# Shaping a minibinder against an MPN domain-containing protein

The target is an MPN domain-containing protein from Sphingomonas.

Target sequence: MFGAVGPALAAGPDRLADVLADRDAARMLKAHHRAMLWTLREAAVRGPILATRHALIHYLHHAHAFAPVETLHAFFLNTRRELIAEEAIAQGTPSALSVEPRQVLERALLLGATGLVLVHNHPSGDPTPSAADRLFTRRLATAAECLDIRLHDHLVIARDGHAAIAVHAIVPE

Starting binder: MSERERRRRALERKAAREFMRDLSDSIDDFEDMVQEFRDEGFTPEEQLKRLEKHYKKFEKMVAKYLKQLREIRAM

Folding the sequences together gives this model.
């Protein structure tokens, strides 16, 4: 039995149906939760994505903070920092070092993106960036700048809060 | 099936019916709220504030039901 709401809402539909012993209740709950997340996302990404940074972080917390596996997402942006696409880049890796900057930048070029925001979660509940997280962010930001693509932020989402990897401090002039 | 088990199942069915009623109300309130956003020209910030409030209320409803189930099943 789930001891808290976060894990229950993040659980797959079959697991939730077993816990509730009611498939219809589980289905309706998941559908309603998904609809609320979609609406929250639409409001949080309307216009320039970081103009309402607080709202984006709230959406990301509800969407990702209780996920059981580590997932890296990229928000690909146009020159006005408006969202072109959000894509999951990698899932279930023990370390961010298994993801290469080339994987992100190939997608950015194909989409015509000139800006990026990265997001990943820590299933541990601790949002503190690792050394691997910082190194990957530095490598990506440097490579992106060579292609006239700006990495605006890299957010780490967890149950206990969030953190930003300071991109400005990582990419020197 | 024991008398105790029949009692637990009856309490679970009652809790489930109450939850389903509350969930239906939550869905209706959400749909009304989204329609208001279309009709009344809320700013994105106002919409987010309303959505966050509704989301917190939804979380409390789910938490209440999960707690009820734990208590009934421990009987």
């Amino acid at each position: 039995m789930f001891g808290a709401v976060g894990p229950a809402l993040a659980a797959g539909p079959d697991r939730l149906a077993d816990v509730l012993a009611d498939r219809d209740a589980a289905r309706m709950l998941k559908a309603h939760h998904r609809a609320m997340l979609w609406t929250l996302r639409e409001a949080a990404v309307r216009g320039p994505i970081l103009a309402t940074r607080h709202a984006l972080i709230h959406y990301l917390h509800h969407a990702h903070a209780f996920a059981p596996v580590e997932t890296l997402h990229a928000f690909f942006l146009n020159t006005r920092r408006e969202l072109i696409a959000e894509e999951a880049i990698a899932q279930g890796t023990p370390s961010a070092l298994s993801v290469e900057p080339r994987q992100v930048l190939e997608r950015a070029l194909l989409l015509g993106a000139t800006g990026l925001v990265l997001v990943h979660n820590h299933p541990s509940g601790d949002p503190t960036p690792s050394a691997a997280d910082r190194l990957f962010t530095r490598r990506l930001a440097t490579a992106a700048e060579c292609l006239d693509i700006r990495l605006h932020d890299h957010l780490v989402i967890a149950r206990d809060g969030h953190a930003a990897i300071a991109v400005h401090a990582i990419v020197p002039e | 099936m024991s008398e105790r088990e029949r009692r637990r199942r009856a309490l679970e069915r009652k809790a489930a019916r109450e939850f389903m009623r509350d969930l239906s109300d939550s869905i209706d309130d959400f749909e009304d709220m989204v329609q208001e956003f279309r009709d009344e020209g809320f700013t994105p910030e106002e919409q987010l504030k309303r959505l966050e409030k509704h989301y917190k209320k939804f979380e409390k409803m789910v938490a209440k039901y999960l707690k009820q189930l734990r208590e009934i099943r421990a009987m």

All structures and binding effects here come from computation, and none has been measured.

## The central faces of the two helices

Do L48Y, L51A and Y65D strengthen the binder's hold on the target? No, predicted binding stays roughly where it was, so the starting design remains the baseline. On helix 2, Y48 reaches the target's L40 and H58, while the small A51 gives up target T39 and D65 leaves target L20. Gains and losses may cancel.

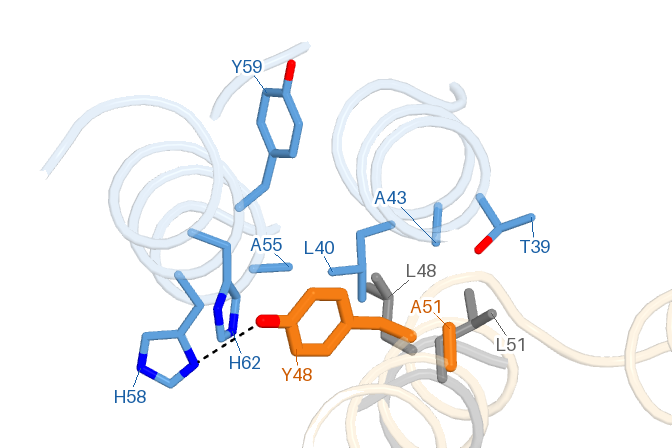
L48Y and L51A near target T39, L40, A43, A55 and H58, with old side chains gray, new ones orange and target residues blue. Throughout, dashed lines are the polar contacts of just the one model drawn; the discussion ignores those that don't recur across predictions.

Where does the I27L, E52R variant stand relative to the baseline? Far behind in predicted binding, with no reliable placement on the target. I27 on helix 1 normally rests against target H32, and E52 on helix 2 hydrogen-bonds to target H58. Reversing that charge could be costly, but this step cannot separate the mutations.

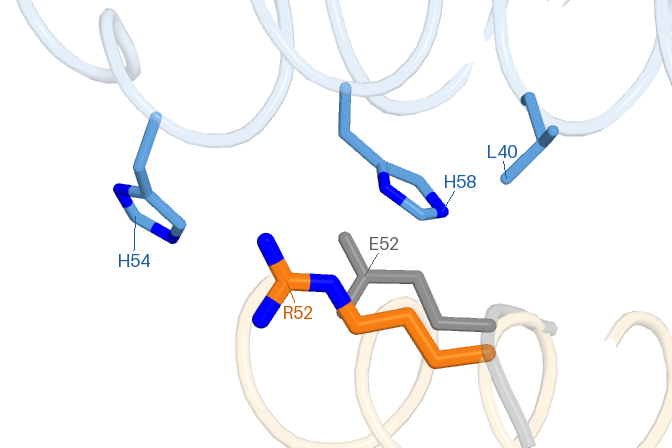
E52R beside target L40, H54 and H58.

What do F30H and A63G do to affinity? They raise it in the prediction, and both enter the baseline. Like the phenylalanine, H30 lies against the target's H32, A35 and M36, but its polar ring also hydrogen-bonds to target T39. Position 63 only grazes target V5 either way. The new bond is a plausible explanation, though neither mutation is tested alone.

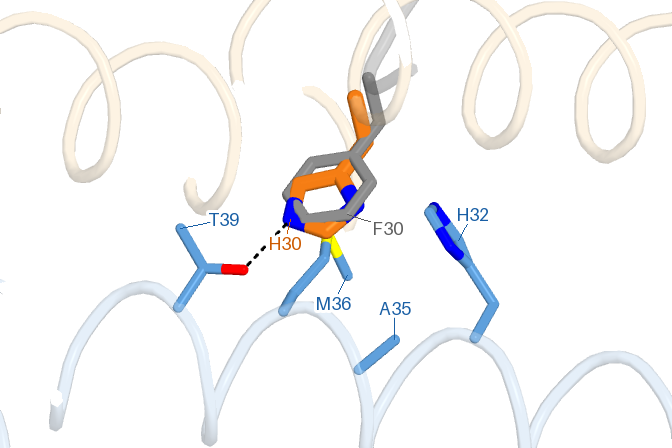
F30H among target H32, A35, M36 and T39.

Are P44D, L51Y and Y55H deleterious? Yes, modelled binding weakens, and the baseline stands. D44 loses the proline's contact with target R46. H55 lacks the tyrosine's hydrogen bond to target H33 and its packing against target L37. Y51 adds a hydrogen bond to the backbone of target M36, so the cost may lie in the other two mutations.

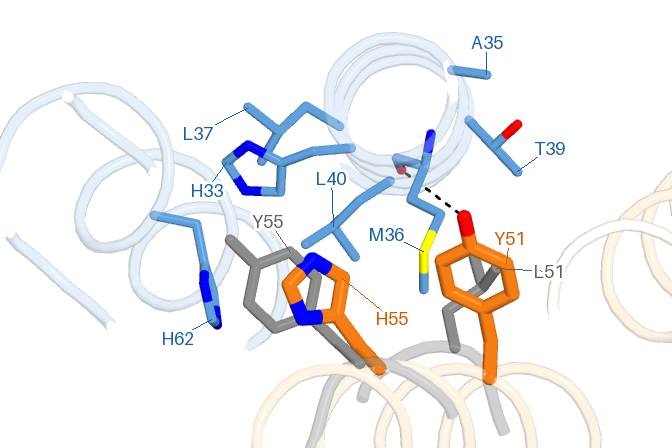
Y55H and L51Y near target H33, M36, L37, T39, L40 and H62.

How would you characterise the effect of H30R, V62A and R70K? Very unfavourable: predicted binding suffers badly, and the step is discarded. R30 keeps the histidine's partners, and K70 settles against target M1. A62, however, scarcely reaches the target's V5 and L29, which the valine packs against. Lost hydrophobic packing is one possible cause.

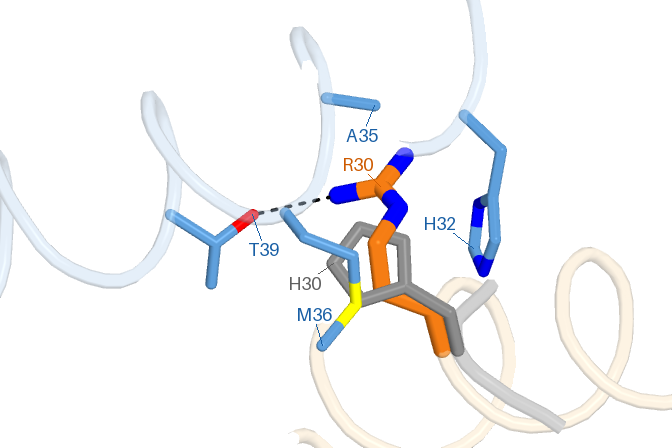
H30R with target H32, A35, M36 and T39.

## The C-terminal end of helix 2

Do K67A and L69I tighten the hold? No, computed binding is about the same, and neither is kept. Position 67 has no lasting target contact before or after. I69 loosens the leucine's packing on target L20, while helix 1 picks up contacts with the target's A21, D22 and A25, perhaps in compensation.

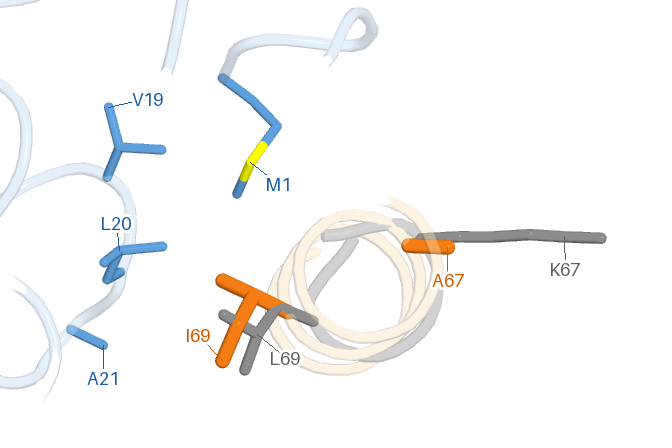
L69I and K67A near target M1, V19, L20 and A21.

Where does the L66I, L69I variant stand? Level with the baseline in predicted binding, so nothing is carried forward. I66 packs against target V19, which the leucine only brushes, and position 69 moves from target L20 to A21. Isoleucine branches closer to the backbone, which may redirect the packing. Meanwhile, binder R73 loses its hydrogen bond to the backbone of target V19.

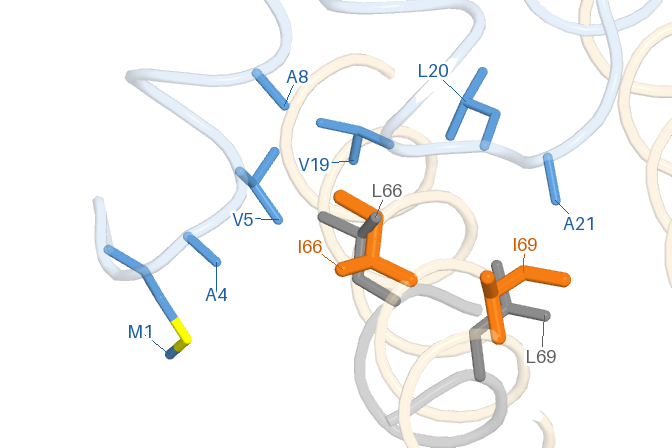
L66I and L69I near target A4, A8, V19, L20 and A21.

## Around the target's M36, H58 and H62

What do P44L and L51Y do to affinity? Predicted affinity rises, and both join the baseline. At the start of helix 2, L44 trades the proline's contact with target R46 for the target's A43, T52 and A55, small residues that leave room for a leucine. Y51 keeps its grip on target T39 and L40, adds packing on target M36 and hydrogen-bonds to that residue's backbone. Since L51Y also appeared in a weaker variant, its company evidently matters.

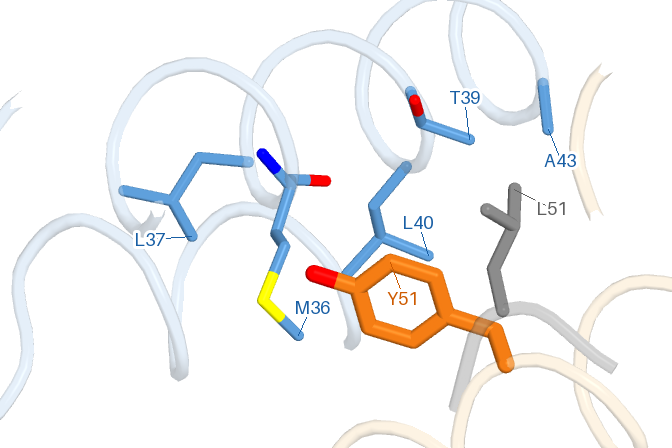
L51Y against target M36, T39 and L40.

Are M20R, E52Q and E59Q deleterious? Yes, severely so in the model, and all are dropped. On helix 1, R20 forms a salt bridge with target D22 but abandons the methionine's packing on target D24, A25 and M28. Where E52 hydrogen-bonds to both target H58 and H62, Q52 keeps only H58. Q59 still touches target V5. The new salt bridge apparently cannot offset the losses.

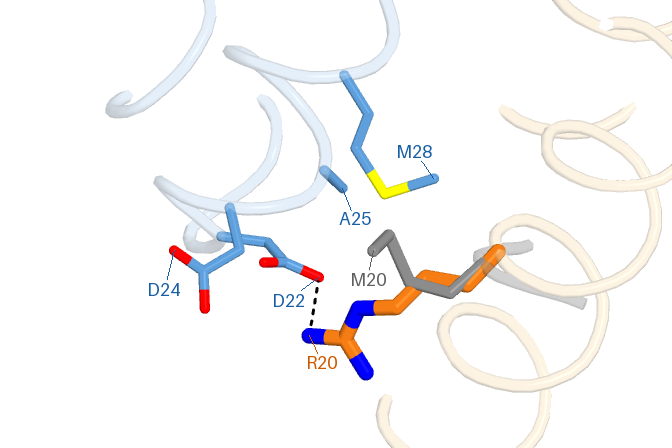
M20R near target D22, D24, A25 and M28.

What is the effect of I27M and E59Q? Neutral: predicted binding is essentially unaltered, and the baseline stays. M27 retains target H32 but loses target M28, and Q59 packs on target V5 as the glutamate does. The charge at 59 therefore seems dispensable, shifting suspicion in the previous step toward M20R and E52Q.

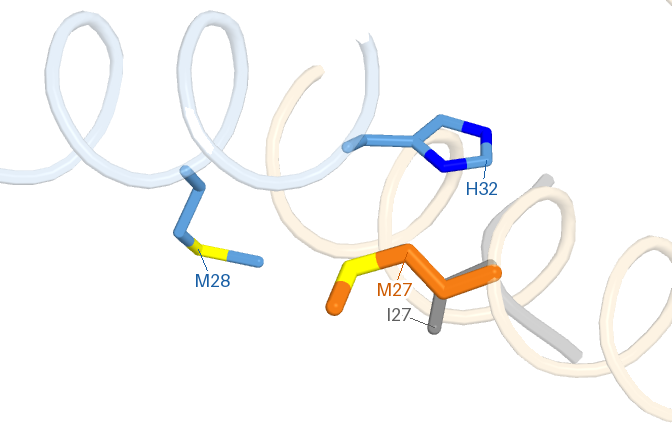
I27M beside target M28 and H32.

Do E52Q and K67A strengthen binding? No, it is predicted to become far weaker, and both are rejected. Q52 hydrogen-bonds to target H62 but loses target H58. Position 67 remains out of steady contact, and K67A was part of a neutral step earlier, which points toward E52Q. Glutamate can accept hydrogen bonds through both oxygens, which may suit two histidines better than glutamine's amide does.

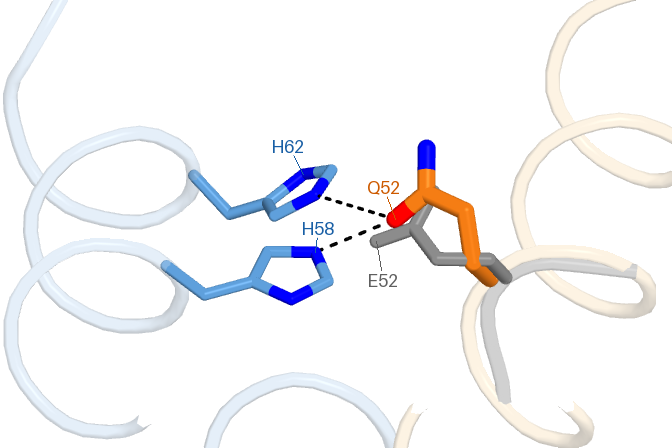
E52Q with target H58 and H62.

Where does the F19W, E52L, L69Q variant stand? Far behind the baseline in the prediction, and without a dependable binding pose. L52 cannot hydrogen-bond to the target's histidines. W19 adds bulk where phenylalanine meets target A25 and L29, and Q69 puts a polar group where leucine meets target L20. Any of these could contribute.

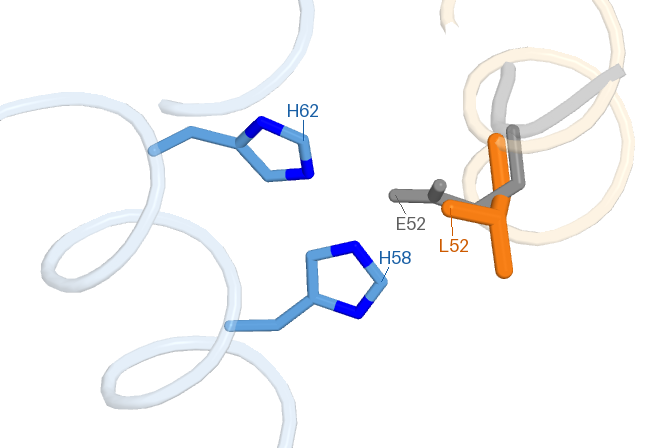
E52L near target H58 and H62, with the variant laid onto the earlier design's pose.

## The patch from target D18 to A21, and the central face

What do E52T, L69Y and R73I do to affinity? They lower it sharply in the model, again leaving the pose uncertain, and none is kept. Threonine is probably too short to span the target's histidines. Y69 enlarges the side chain beside target L20, and I73 cannot supply the arginine's hydrogen bond to the backbone of target V19. The blame cannot be apportioned.

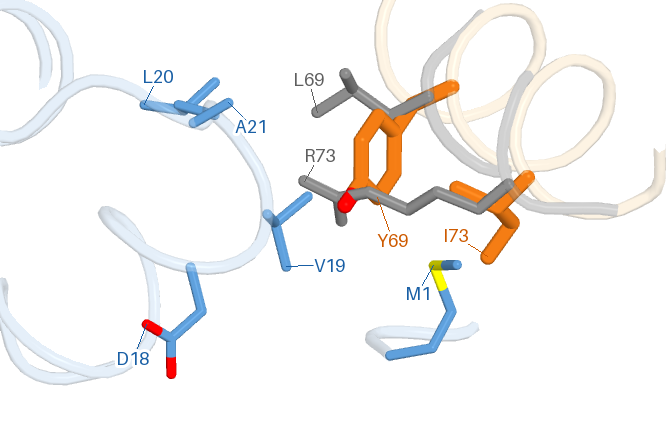
L69Y and R73I near target M1, D18, V19, L20 and A21.

Are D28A, L66I and L69I deleterious? No, they are predicted to be advantageous, and all three enter the baseline. I66 and I69 again pack on target V19 and A21, and this time binder R73 forms a salt bridge and a backbone hydrogen bond with target D18. Position 28 has no steady target contact, though alanine generally favors a helix more than aspartate does. The isoleucine pair was neutral on an earlier baseline, so the gain may depend on D28A, on P44L and L51Y, or on their combination.

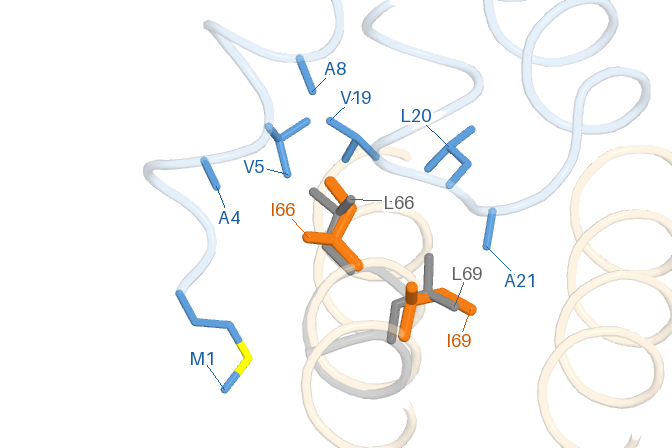
L66I and L69I near target A4, V5, V19, L20 and A21.

How would you characterise I69M and R70K? Unfavourable: computed binding suffers, and the baseline holds. The flexible M69 only skims target V19, L20 and A21, where isoleucine packs on A21. K70 reaches target M1, but binder R73 loses its salt bridge to target D18. That loss and the looser packing could explain the decline.

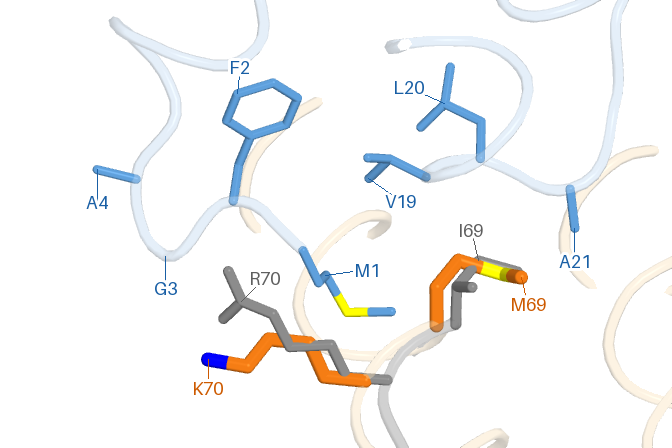
I69M and R70K near target M1, A4, V19, L20 and A21.

Do L23Q, Y51W and R73Y strengthen the hold? No, predicted binding gets much weaker, and they are set aside. None of the new side chains keeps a steady target contact. Gone are L23's packing on target M28 and L29, Y51's packing and backbone bond around target M36, and R73's pairing with target D18. With three sites disrupted together, no single cause stands out.

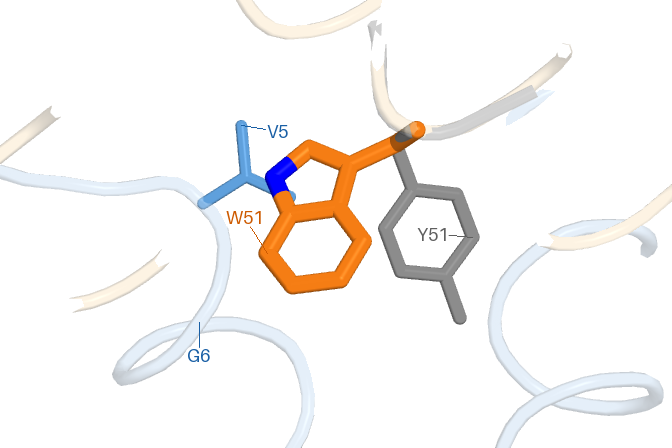
Y51W near target V5 and G6, with the old binder laid onto the new pose.

Where does the F19L, Y51R variant stand? Behind the baseline in predicted binding, so neither mutation stays. L19 touches target L20 in place of A25 and L29. R51 hydrogen-bonds to target T39 and keeps target L40, but loses both the packing and the backbone bond at target M36. The aromatic rings may fit these largely nonpolar surfaces better.

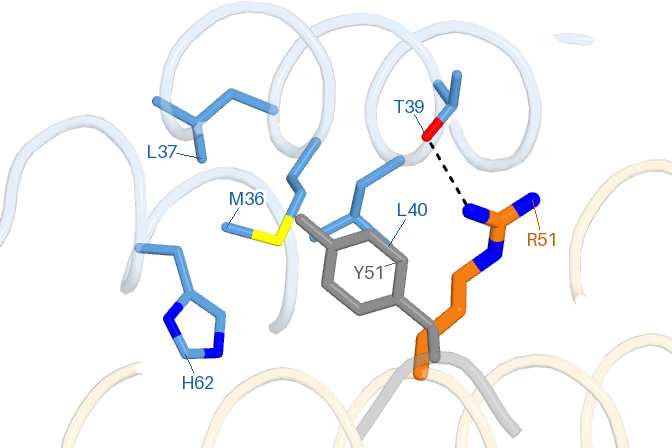
Y51R beside target M36, T39 and L40.

## The whole interface

The best design carries D28A, F30H, P44L, L51Y, A63G, L66I and L69I. It is predicted to bind far better than the starting design, with a confidently modelled interface.

Its sequence: MSERERRRRALERKAAREFMRDLSDSIADHEDMVQEFRDEGFTLEEQLKRYEKHYKKFEKMVGKYIKQIREIRAM

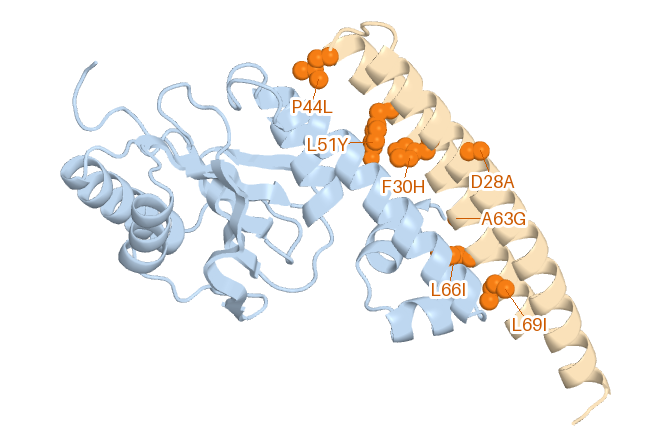
The whole final complex, with the target pale blue, the binder pale orange and side chains that differ from the start as orange spheres.

What does this target want from a binder? The predictions favor a hydrophobic face, with binder F19, M20, L23, F58 and V62 covering the target's V5, L9, A25, M28 and L29, and Y55 lying against target M36 and H62. At the edges, they favor leucine at binder position 44 and isoleucines at 66 and 69.

They also favor well-placed polar groups: binder H30 for target T39, Y51 for the backbone of target M36, R73 for target D18 and, most consistently, E52 for target H58 and H62. Every variant replacing that glutamate is predicted to bind far worse.

Because mutations always come in groups, advice on single positions is inference. With that caution, the predictions argue against replacing E52, shrinking V62, or trading the packing of M20 and L23 for polar side chains, even when a new salt bridge forms.